A lone phenylalanine stood out at the binding site, the only aromatic side chain on a largely helical surface rich in aliphatic and charged residues. It belonged to the target, the prefoldin subunit 1-like protein of Bolinopsis microptera.

Target sequence: MADAELKKAFTELKNKSVETATRIKAVDNQVEQCKNRGKHAELTYMEVKQTSGATKLYESVGRMFVLETQDTILEQLKDRAAMSRESIQKLENQKVYLSKNLKESENALRELVESKKTTIAK

The binder was a 78-residue miniprotein that met this surface with two helices.

Starting sequence: DEEEEILYEIMLIFLDIIEEMKFQFEKKVKRIKKADHDDDHDKKKNRKKLIERARERAHRLQQLALSIIIPLLDSAEQ

Predicted starting complex, target first:
């Protein structure tokens, strides 16, 4: 005899699995966006650093202004890359949580089924 | 209530299948990530596609298993 509690539990697991898969896919898209921003910052860093070698003949004030602006830009780009890596780690942790949460629901359902099987056997 | 006990065994078998599909997906992802000594950008992009396709397949198979077992619970009420 089917149990309304079990039908509800299996239906809830099916729905939660769909929702969890959707959330994980959204997190994956966000990770990709962060990776692209980080990669762009790294590539721009290398381009700006390469350009500085061509500015050796400026006036003292002009050379100092160019070097100061470059150092500021390089530091900002380095910070953007670091922030991107931090955001990626946070998003990866969210995926771990979502997967663990779904697994716990699956385990609870298995325990419910086993409990009802044991009750019937007695 | 031998019939009811068989139904619970079938439910446990389906849960075992779902768990095994997830284990095989995780094992496949681990193997794919282990092959990353190649730093080719196109190979990294291809590995990401392989992982996503494996995840989608595992999800579809789990949904199929759940779609089979839920109506069985309705039939057993008769």
């Amino acid at each position: 005899m089917a149990d309304a509690e079990l039908k509800k539990a299996f239906t809830e697991l099916k729905n939660k699995s769909v929702e969890t898969a959707t959330r994980i896919k959204a997190v994956d898209n966000q990770v990709e966006q962060c990776k692209n921003r980080g990669k762009h910052a790294e590539l721009t860093y290398m381009e700006v650093k390469q350009t500085s070698g061509a500015t050796k003949l400026y006036e003292s004030v002009g050379r100092m202004f160019v070097l100061e602006t470059q150092d500021t830009i390089l530091e900002q780009l380095k910070d953007r890359a670091a922030m991107s890596r931090e955001s990626i780690q946070k998003l990866e942790n969210q995926k771990v949580y979502l997967s663990k949460n779904l697994k716990e629901s699956e385990n609870a359902l298995r325990e419910l089924v086993e409990s009802k099987k044991t009750t019937i056997a007695k | 209530d031998e019939e009811e006990e068989i139904l619970y065994e079938i439910m446990l078998i389906f849960l075992d299948i779902i768990e095994e599909m997830k284990f095989q997906f995780e094992k496949k992802v681990k193997r794919i990530k282990k092959a990353d000594h190649d730093d080719d950008h196109d190979k990294k992009k291809n590995r990401k596609k392989l992982i996503e396709r494996a995840r989608e397949r595992a999800h579809r198979l789990q949904q199929l298993a759940l779609s089979i077992i839920i109506p069985l619970l309705d039939s057993a009420e008769q």

All structures described here, and every gain, loss or lack of change in binding, were computational estimates rather than measurements. Each step edited the parent sequence, meaning the best binder found up to that point.

## Step 1: L15Y+E77V

Leu15, in the binder's first helix, lay against target Phe10, Leu109 and Arg110, while Glu77, in the second, touched target Ala2. With both replaced, computed binding went down sharply. The variant could not be placed reliably on the target, so its contacts were unknown. Tyrosine may have been too bulky for the leucine's niche, though the edits were not tested apart. Neither was kept.

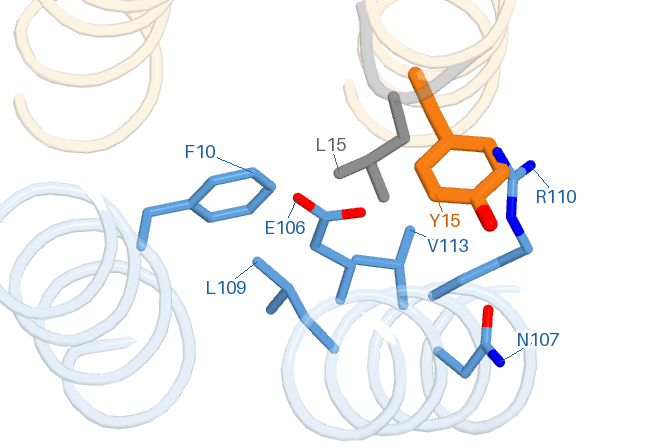
L15Y laid onto the parent's pose, with the old side chain in gray, the new one in orange, and target residues including Phe10, Leu109 and Arg110 in blue. Only one of the repeated predictions is pictured each time, with dashes for its possible hydrogen bonds; the text counts only contacts that most of the models share.

## Step 2: E52Q+L73I

Binder Glu52 sat near another negative charge, target Asp28, and Leu73 contacted target Leu6, Lys7 and Phe10. The variant was predicted to bind more tightly and became the parent sequence. Gln52 only grazed target Lys25, while Ile73 kept Lys7 and Phe10 but gave up Leu6. Relief of charge repulsion, a better fit of the branched isoleucine, or both could account for the gain.

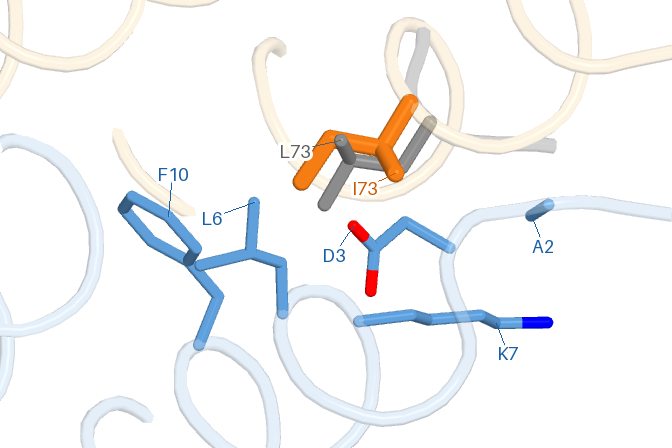
L73I beside target Leu6, Lys7 and Phe10.

## Step 3: I70L+I73L

Binder Ile70 rested on target Lys7, Phe10, Thr11 and Lys14, sharing the first two with Ile73. Turning both into leucine was expected to reduce affinity greatly, and the pair was dropped. Leu73 held the same partners, but Leu70 reached only Phe10 and Thr11. Leucine branches farther from the backbone than isoleucine, so changing adjacent helical turns together may have spoiled the fit around Phe10.

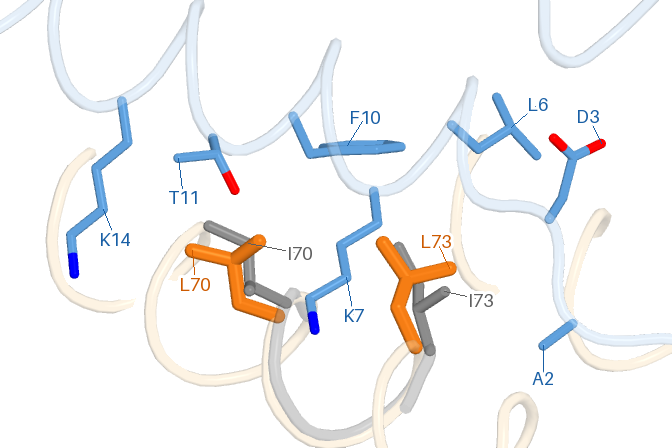
I70L and I73L with target Lys7, Phe10, Thr11 and Lys14.

## Step 4: M11Y+I73L

Binder Met11 nestled among target Leu6, Phe10 and Val113, and Ile73 met target Lys7 and Phe10. This combination was predicted to be highly damaging and was discarded. Tyr11 retained the methionine's neighbors and Leu73 regained Leu6, although binder Leu66 lost target Leu13. A rigid ring may have fitted less well than flexible methionine, but undoing the edit at position 73 could also have contributed.

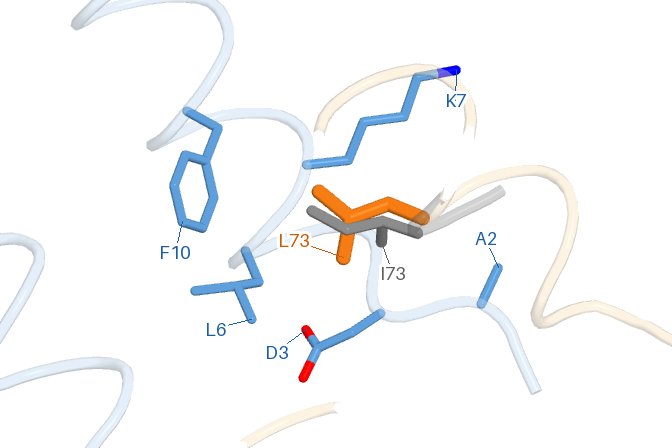
I73L near target Leu6, Lys7 and Phe10.

## Step 5: Y8W+Q63M

Binder Tyr8 hydrogen-bonded to target Asp3 and lay among Leu6, Val113, Lys116, Lys117 and Ile120, bridging both ends of the target chain. Binder Gln63 bonded to the backbone of target Lys14. The edited design was predicted to bind far more weakly and was set aside. No dependable bound arrangement emerged. Tryptophan is larger than tyrosine and lacks its hydroxyl, a plausible problem here, although Q63M could not be excluded.

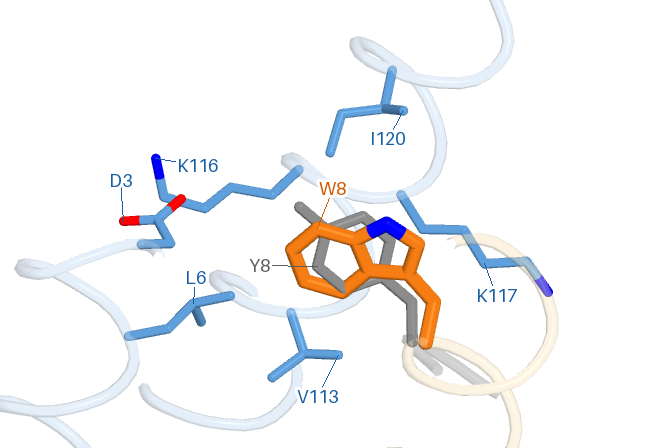
Y8W among target Asp3, Leu6, Val113 and Ile120.

## Step 6: L12F+Q63K

Binder Leu12 touched target Val113 and Glu114, and Gln63 had its hydrogen bond to target Lys14. Computed binding fell steeply, leaving the parent sequence in place. Phe12 additionally reached target Lys117 and Lys63 moved onto target Val18, while salt bridges to target Lys103 and Glu32 disappeared elsewhere. The larger ring may have shifted the binder, or the added positive charge may have been unwelcome near Lys14.

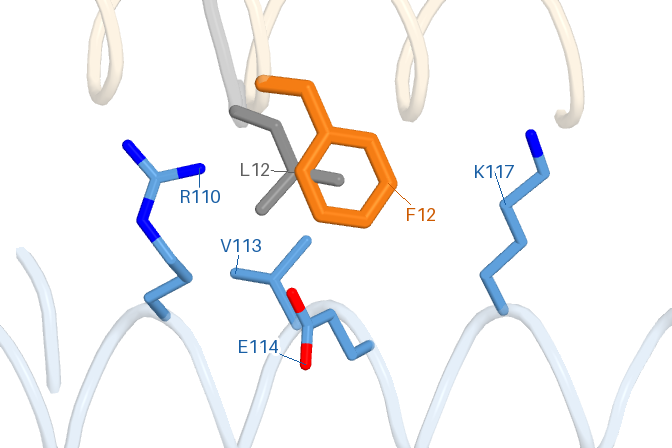
L12F with target Val113, Glu114 and Lys117.

## Step 7: D1S+L15A

Asp1, at the binder's tip, only brushed target Ile120, whereas Leu15 filled the space between target Phe10, Leu109 and Arg110. These edits were expected to reduce affinity severely and were not retained. Ser1 had no lasting partner, and Ala15 made just a glancing contact with Arg110. The likelier cause was lost hydrophobic packing, since a methyl group cannot fill the room left by leucine.

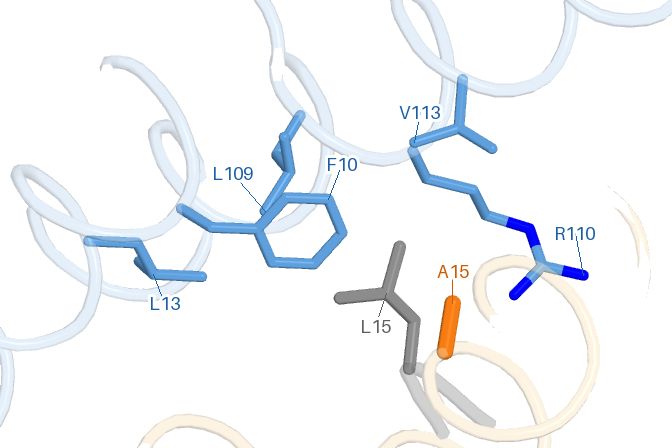
L15A facing target Phe10, Leu109 and Arg110.

## Step 8: E19Q+D74W

Both original binder residues formed salt bridges, Glu19 with target Lys103 and Arg110, and Asp74 with target Lys7. Weaker binding was predicted for the variant, so both acids stayed. Gln19 hydrogen-bonded to target Glu106, Asn107 and Arg110, and Trp74 leaned on Lys7. These neutral contacts probably failed to replace the attraction to the target's basic side chains, at one position or both.

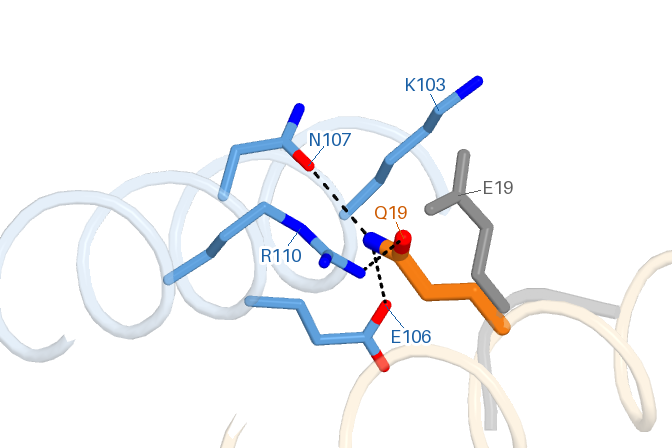
E19Q near target Lys103, Glu106, Asn107 and Arg110.

## Step 9: E5D+Q62H

Binder Glu5 and Gln62 scarcely reached target Lys117 and Ser17, respectively. Computed binding went down, and the edits were abandoned. Asp5 remained marginal, yet His62 formed hydrogen bonds to target Ser17 and Glu106. The contacts did not explain the decline, a reminder that extra hydrogen bonds need not improve a design.

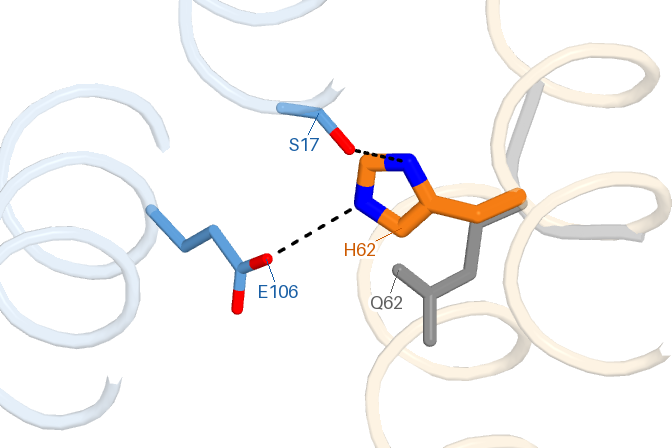
Q62H with target Ser17 and Glu106.

## Step 10: E9I+Q52N

Binder Glu9 formed a salt bridge with target Lys117, and Gln52 skimmed target Lys25. The edits were predicted to be tolerated, with no clear gain, so the parent sequence stood. Ile9 still lay along Lys117, while Asn52 had no stable contact. The salt bridge apparently mattered little, as is common for ion pairs open to water.

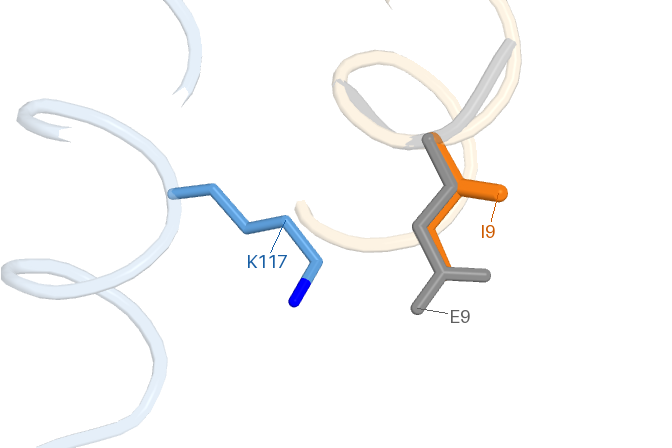
E9I next to target Lys117.

## Step 11: D1S+E9K

This step removed binder Asp1, at the fringe of target Ile120, and reversed the charge of Glu9, the partner of target Lys117. Computed binding hardly moved, and neither edit was adopted. Ser1 stayed at the fringe, and Lys9 touched Lys117 despite their like charges, suggesting a permissive position. The tolerance of D1S here also pointed to L15A as the main liability in step 7.

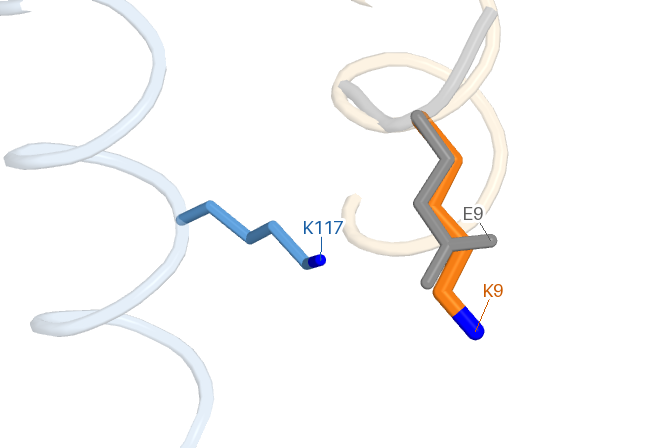
E9K alongside target Lys117.

## Step 12: Y8W+I70V

Binder Tyr8 linked target Asp3 and Leu6 with the stretch from Val113 to Ile120, while Ile70 covered target Lys7, Phe10, Thr11 and Lys14. A large loss of affinity was expected from this pair, which was rejected. As in step 5, the binder found no convincing placement. Two such results with different companion edits cast suspicion on Trp8, although it was never tried alone.

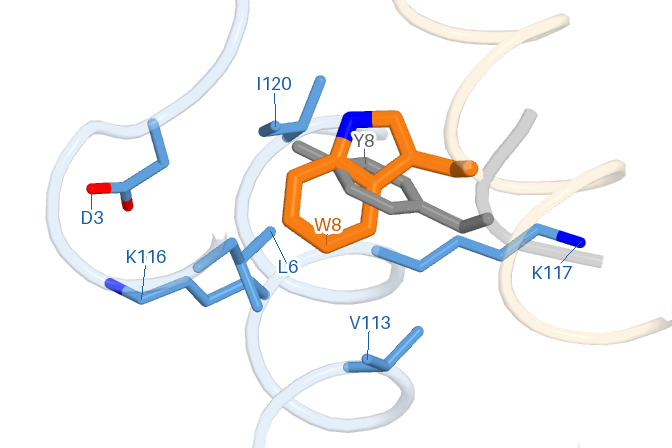
Y8W with target Asp3, Leu6, Lys116 and Lys117.

## Step 13: K22R+K48F

Binder Lys22 paired with target Glu106. Binder Lys48 paired with target Glu32 but also sat near the positive target Lys35. Together the edits were expected to enhance affinity, and both entered the parent sequence.

Arg22 preserved the Glu106 salt bridge and added contact with target Lys103, which lost its bridge to binder Glu19. Phe48 lay against target Asp28 and Glu32. The benefit may have come from arginine's longer reach, or from a broad, uncharged ring that escaped repulsion by Lys35. Their shares could not be separated.

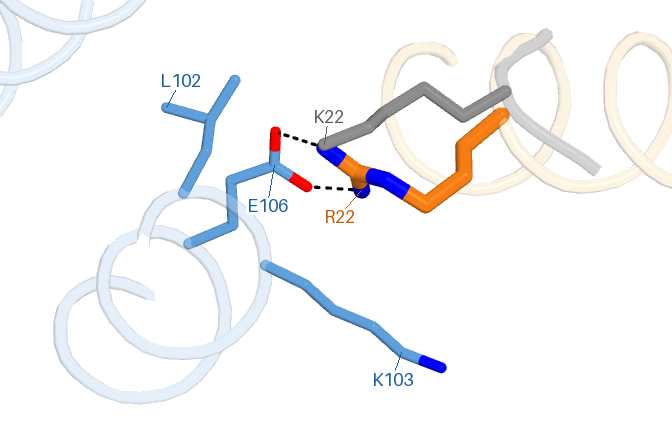
K22R beside target Leu102, Lys103 and Glu106.

## Step 14: E5M+L15F

Binder Glu5 made only a passing contact with target Lys117, while Leu15 occupied its niche at target Phe10, Leu109 and Arg110. The variant was predicted to bind more weakly and went no further. Met5 spread over target Lys117, Ile120 and Ala121, and Phe15 added target Glu106, but binder Phe48 lost target Glu32. As suspected for tyrosine, a ring at position 15 may have been too large to let the helices settle.

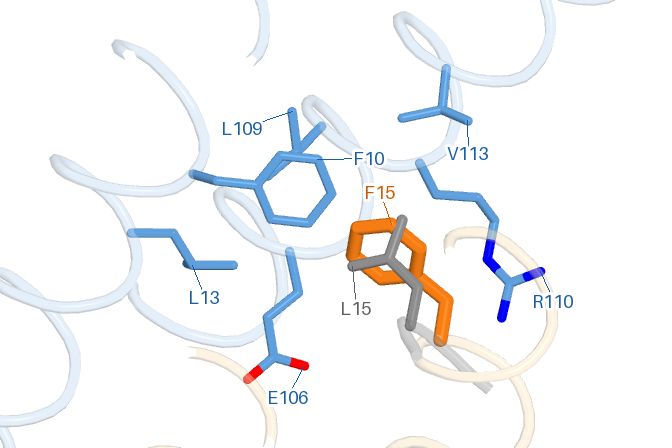
L15F among target Phe10, Glu106, Leu109 and Arg110.

## Step 15: E4L+K44Q

Binder Glu4 touched target Ile120, and Lys44 had no persistent partner. Predicted affinity was essentially unchanged, so the parent sequence was retained. Leu4 also met Ile120, and Gln44 remained free of the target. Both positions seemed too peripheral for these changes in charge and hydrophobicity to count.

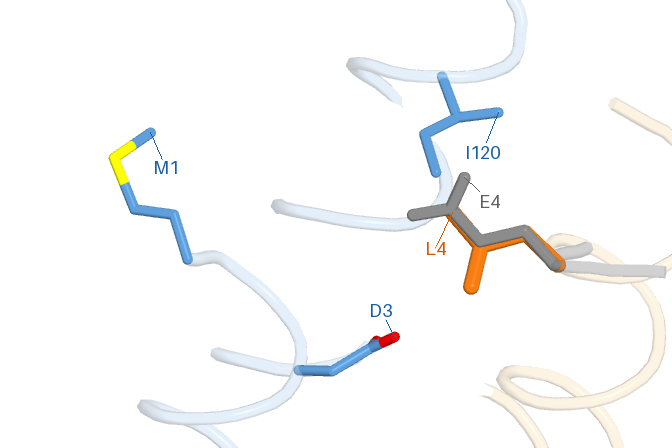
E4L near target Met1, Asp3 and Ile120.

## Step 16: E9S+I70L

The edits replaced binder Glu9, paired with target Lys117, and Ile70, seated on target Lys7, Phe10, Thr11 and Lys14. Computed binding stayed about level, and they were not carried forward. Ser9 hydrogen-bonded to Lys117, and Leu70 again touched only Phe10 and Thr11. That smaller footprint appeared affordable here, so the drop in step 3 more probably involved I73L, alone or combined with I70L.

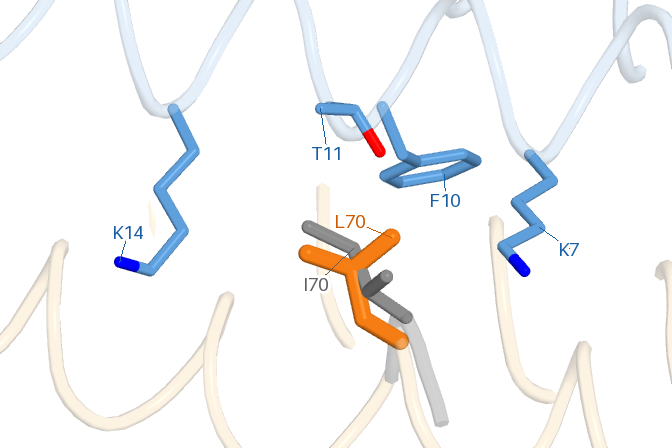
I70L against target Lys7, Phe10, Thr11 and Lys14.

## Step 17: L15V+E77R

Besides lying against target Phe10, Leu109 and Arg110, binder Leu15 made a backbone hydrogen bond to that arginine. Binder Glu77 touched target Ala2. This pair was predicted to be tolerated but did not displace the parent sequence. Val15 lost the hydrogen bond yet kept the same neighbors, and Arg77 met target Asp3. Valine presumably supplied the aliphatic packing that alanine could not, without the bulk of a ring.

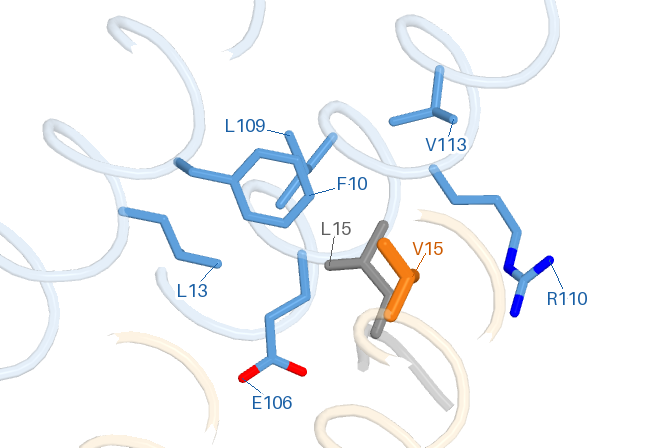
L15V with target Phe10, Leu109 and Arg110.

## Step 18: E9S+Q63L

Binder Glu9 had its salt bridge to target Lys117, and Gln63 hydrogen-bonded to target Lys14. The variant was predicted to bind about as tightly as the parent sequence, which was kept. Ser9 bonded to Lys117, and Leu63 rested on target Val18. The polar link to Lys14 thus looked replaceable, and its loss alone was unlikely to explain steps 5 and 6.

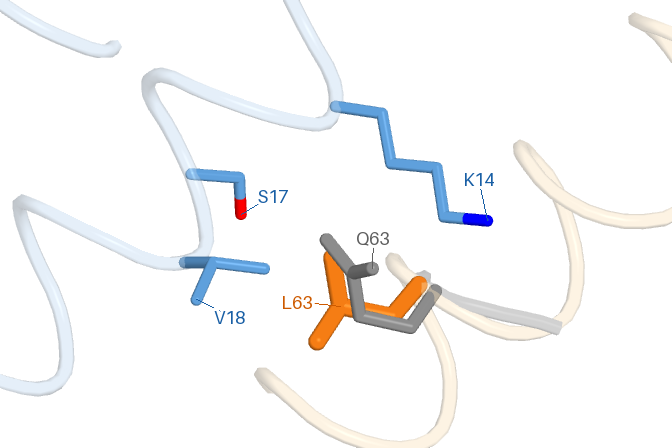
Q63L near target Lys14, Ser17 and Val18.

## The resulting design

The best design came from step 13. It carried K22R+K48F+E52Q+L73I and was predicted to bind far more tightly than the starting sequence, with a confidently modelled interface.

Final sequence: DEEEEILYEIMLIFLDIIEEMRFQFEKKVKRIKKADHDDDHDKKKNRFKLIQRARERAHRLQQLALSIIIPLIDSAEQ

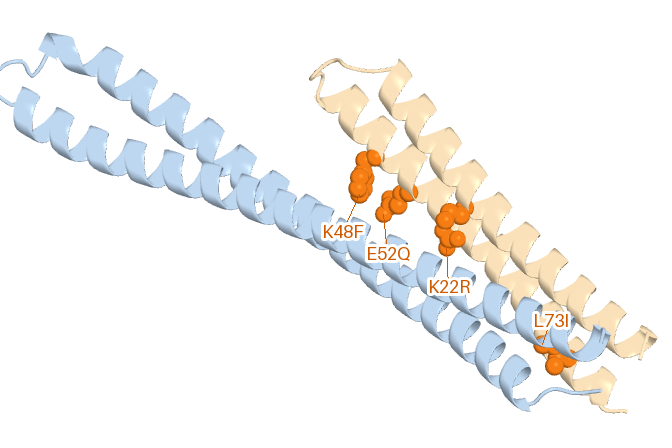
The whole final complex, with the target in pale blue, the binder in pale orange and the side chains that differ from the start as orange spheres.

The predictions favored a closely fitted hydrophobic center around target Phe10, built from binder Met11, Leu15, Ile69, Ile70 and Ile73. Position 15 did best with a medium aliphatic side chain, leucine or valine. Isoleucine appeared preferable at 73, and with it in place, position 70 accepted leucine. Nearby, binder Tyr8 and Leu12 covered target Val113, with the tyrosine also bonding to target Asp3.

Around this center, the favored designs matched the target's charges: binder Asp16 and Glu19 faced target Arg110, binder Asp74 faced target Lys7, and binder Arg22 and Arg55 faced target Glu106 and Asp28. They also had uncharged residues at 48 and 52, where the original side chains had approached like charges. Binder positions 1, 4, 9 and 44 offered latitude but no evident gain, as did leucine at 63 and arginine at 77.

Because edits always came in pairs, these preferences remained inferences. Within that limit, the predictions argued against tryptophan at 8, aromatic rings at 11, 12 or 15, alanine at 15, and removing the acids at 19 and 74 together.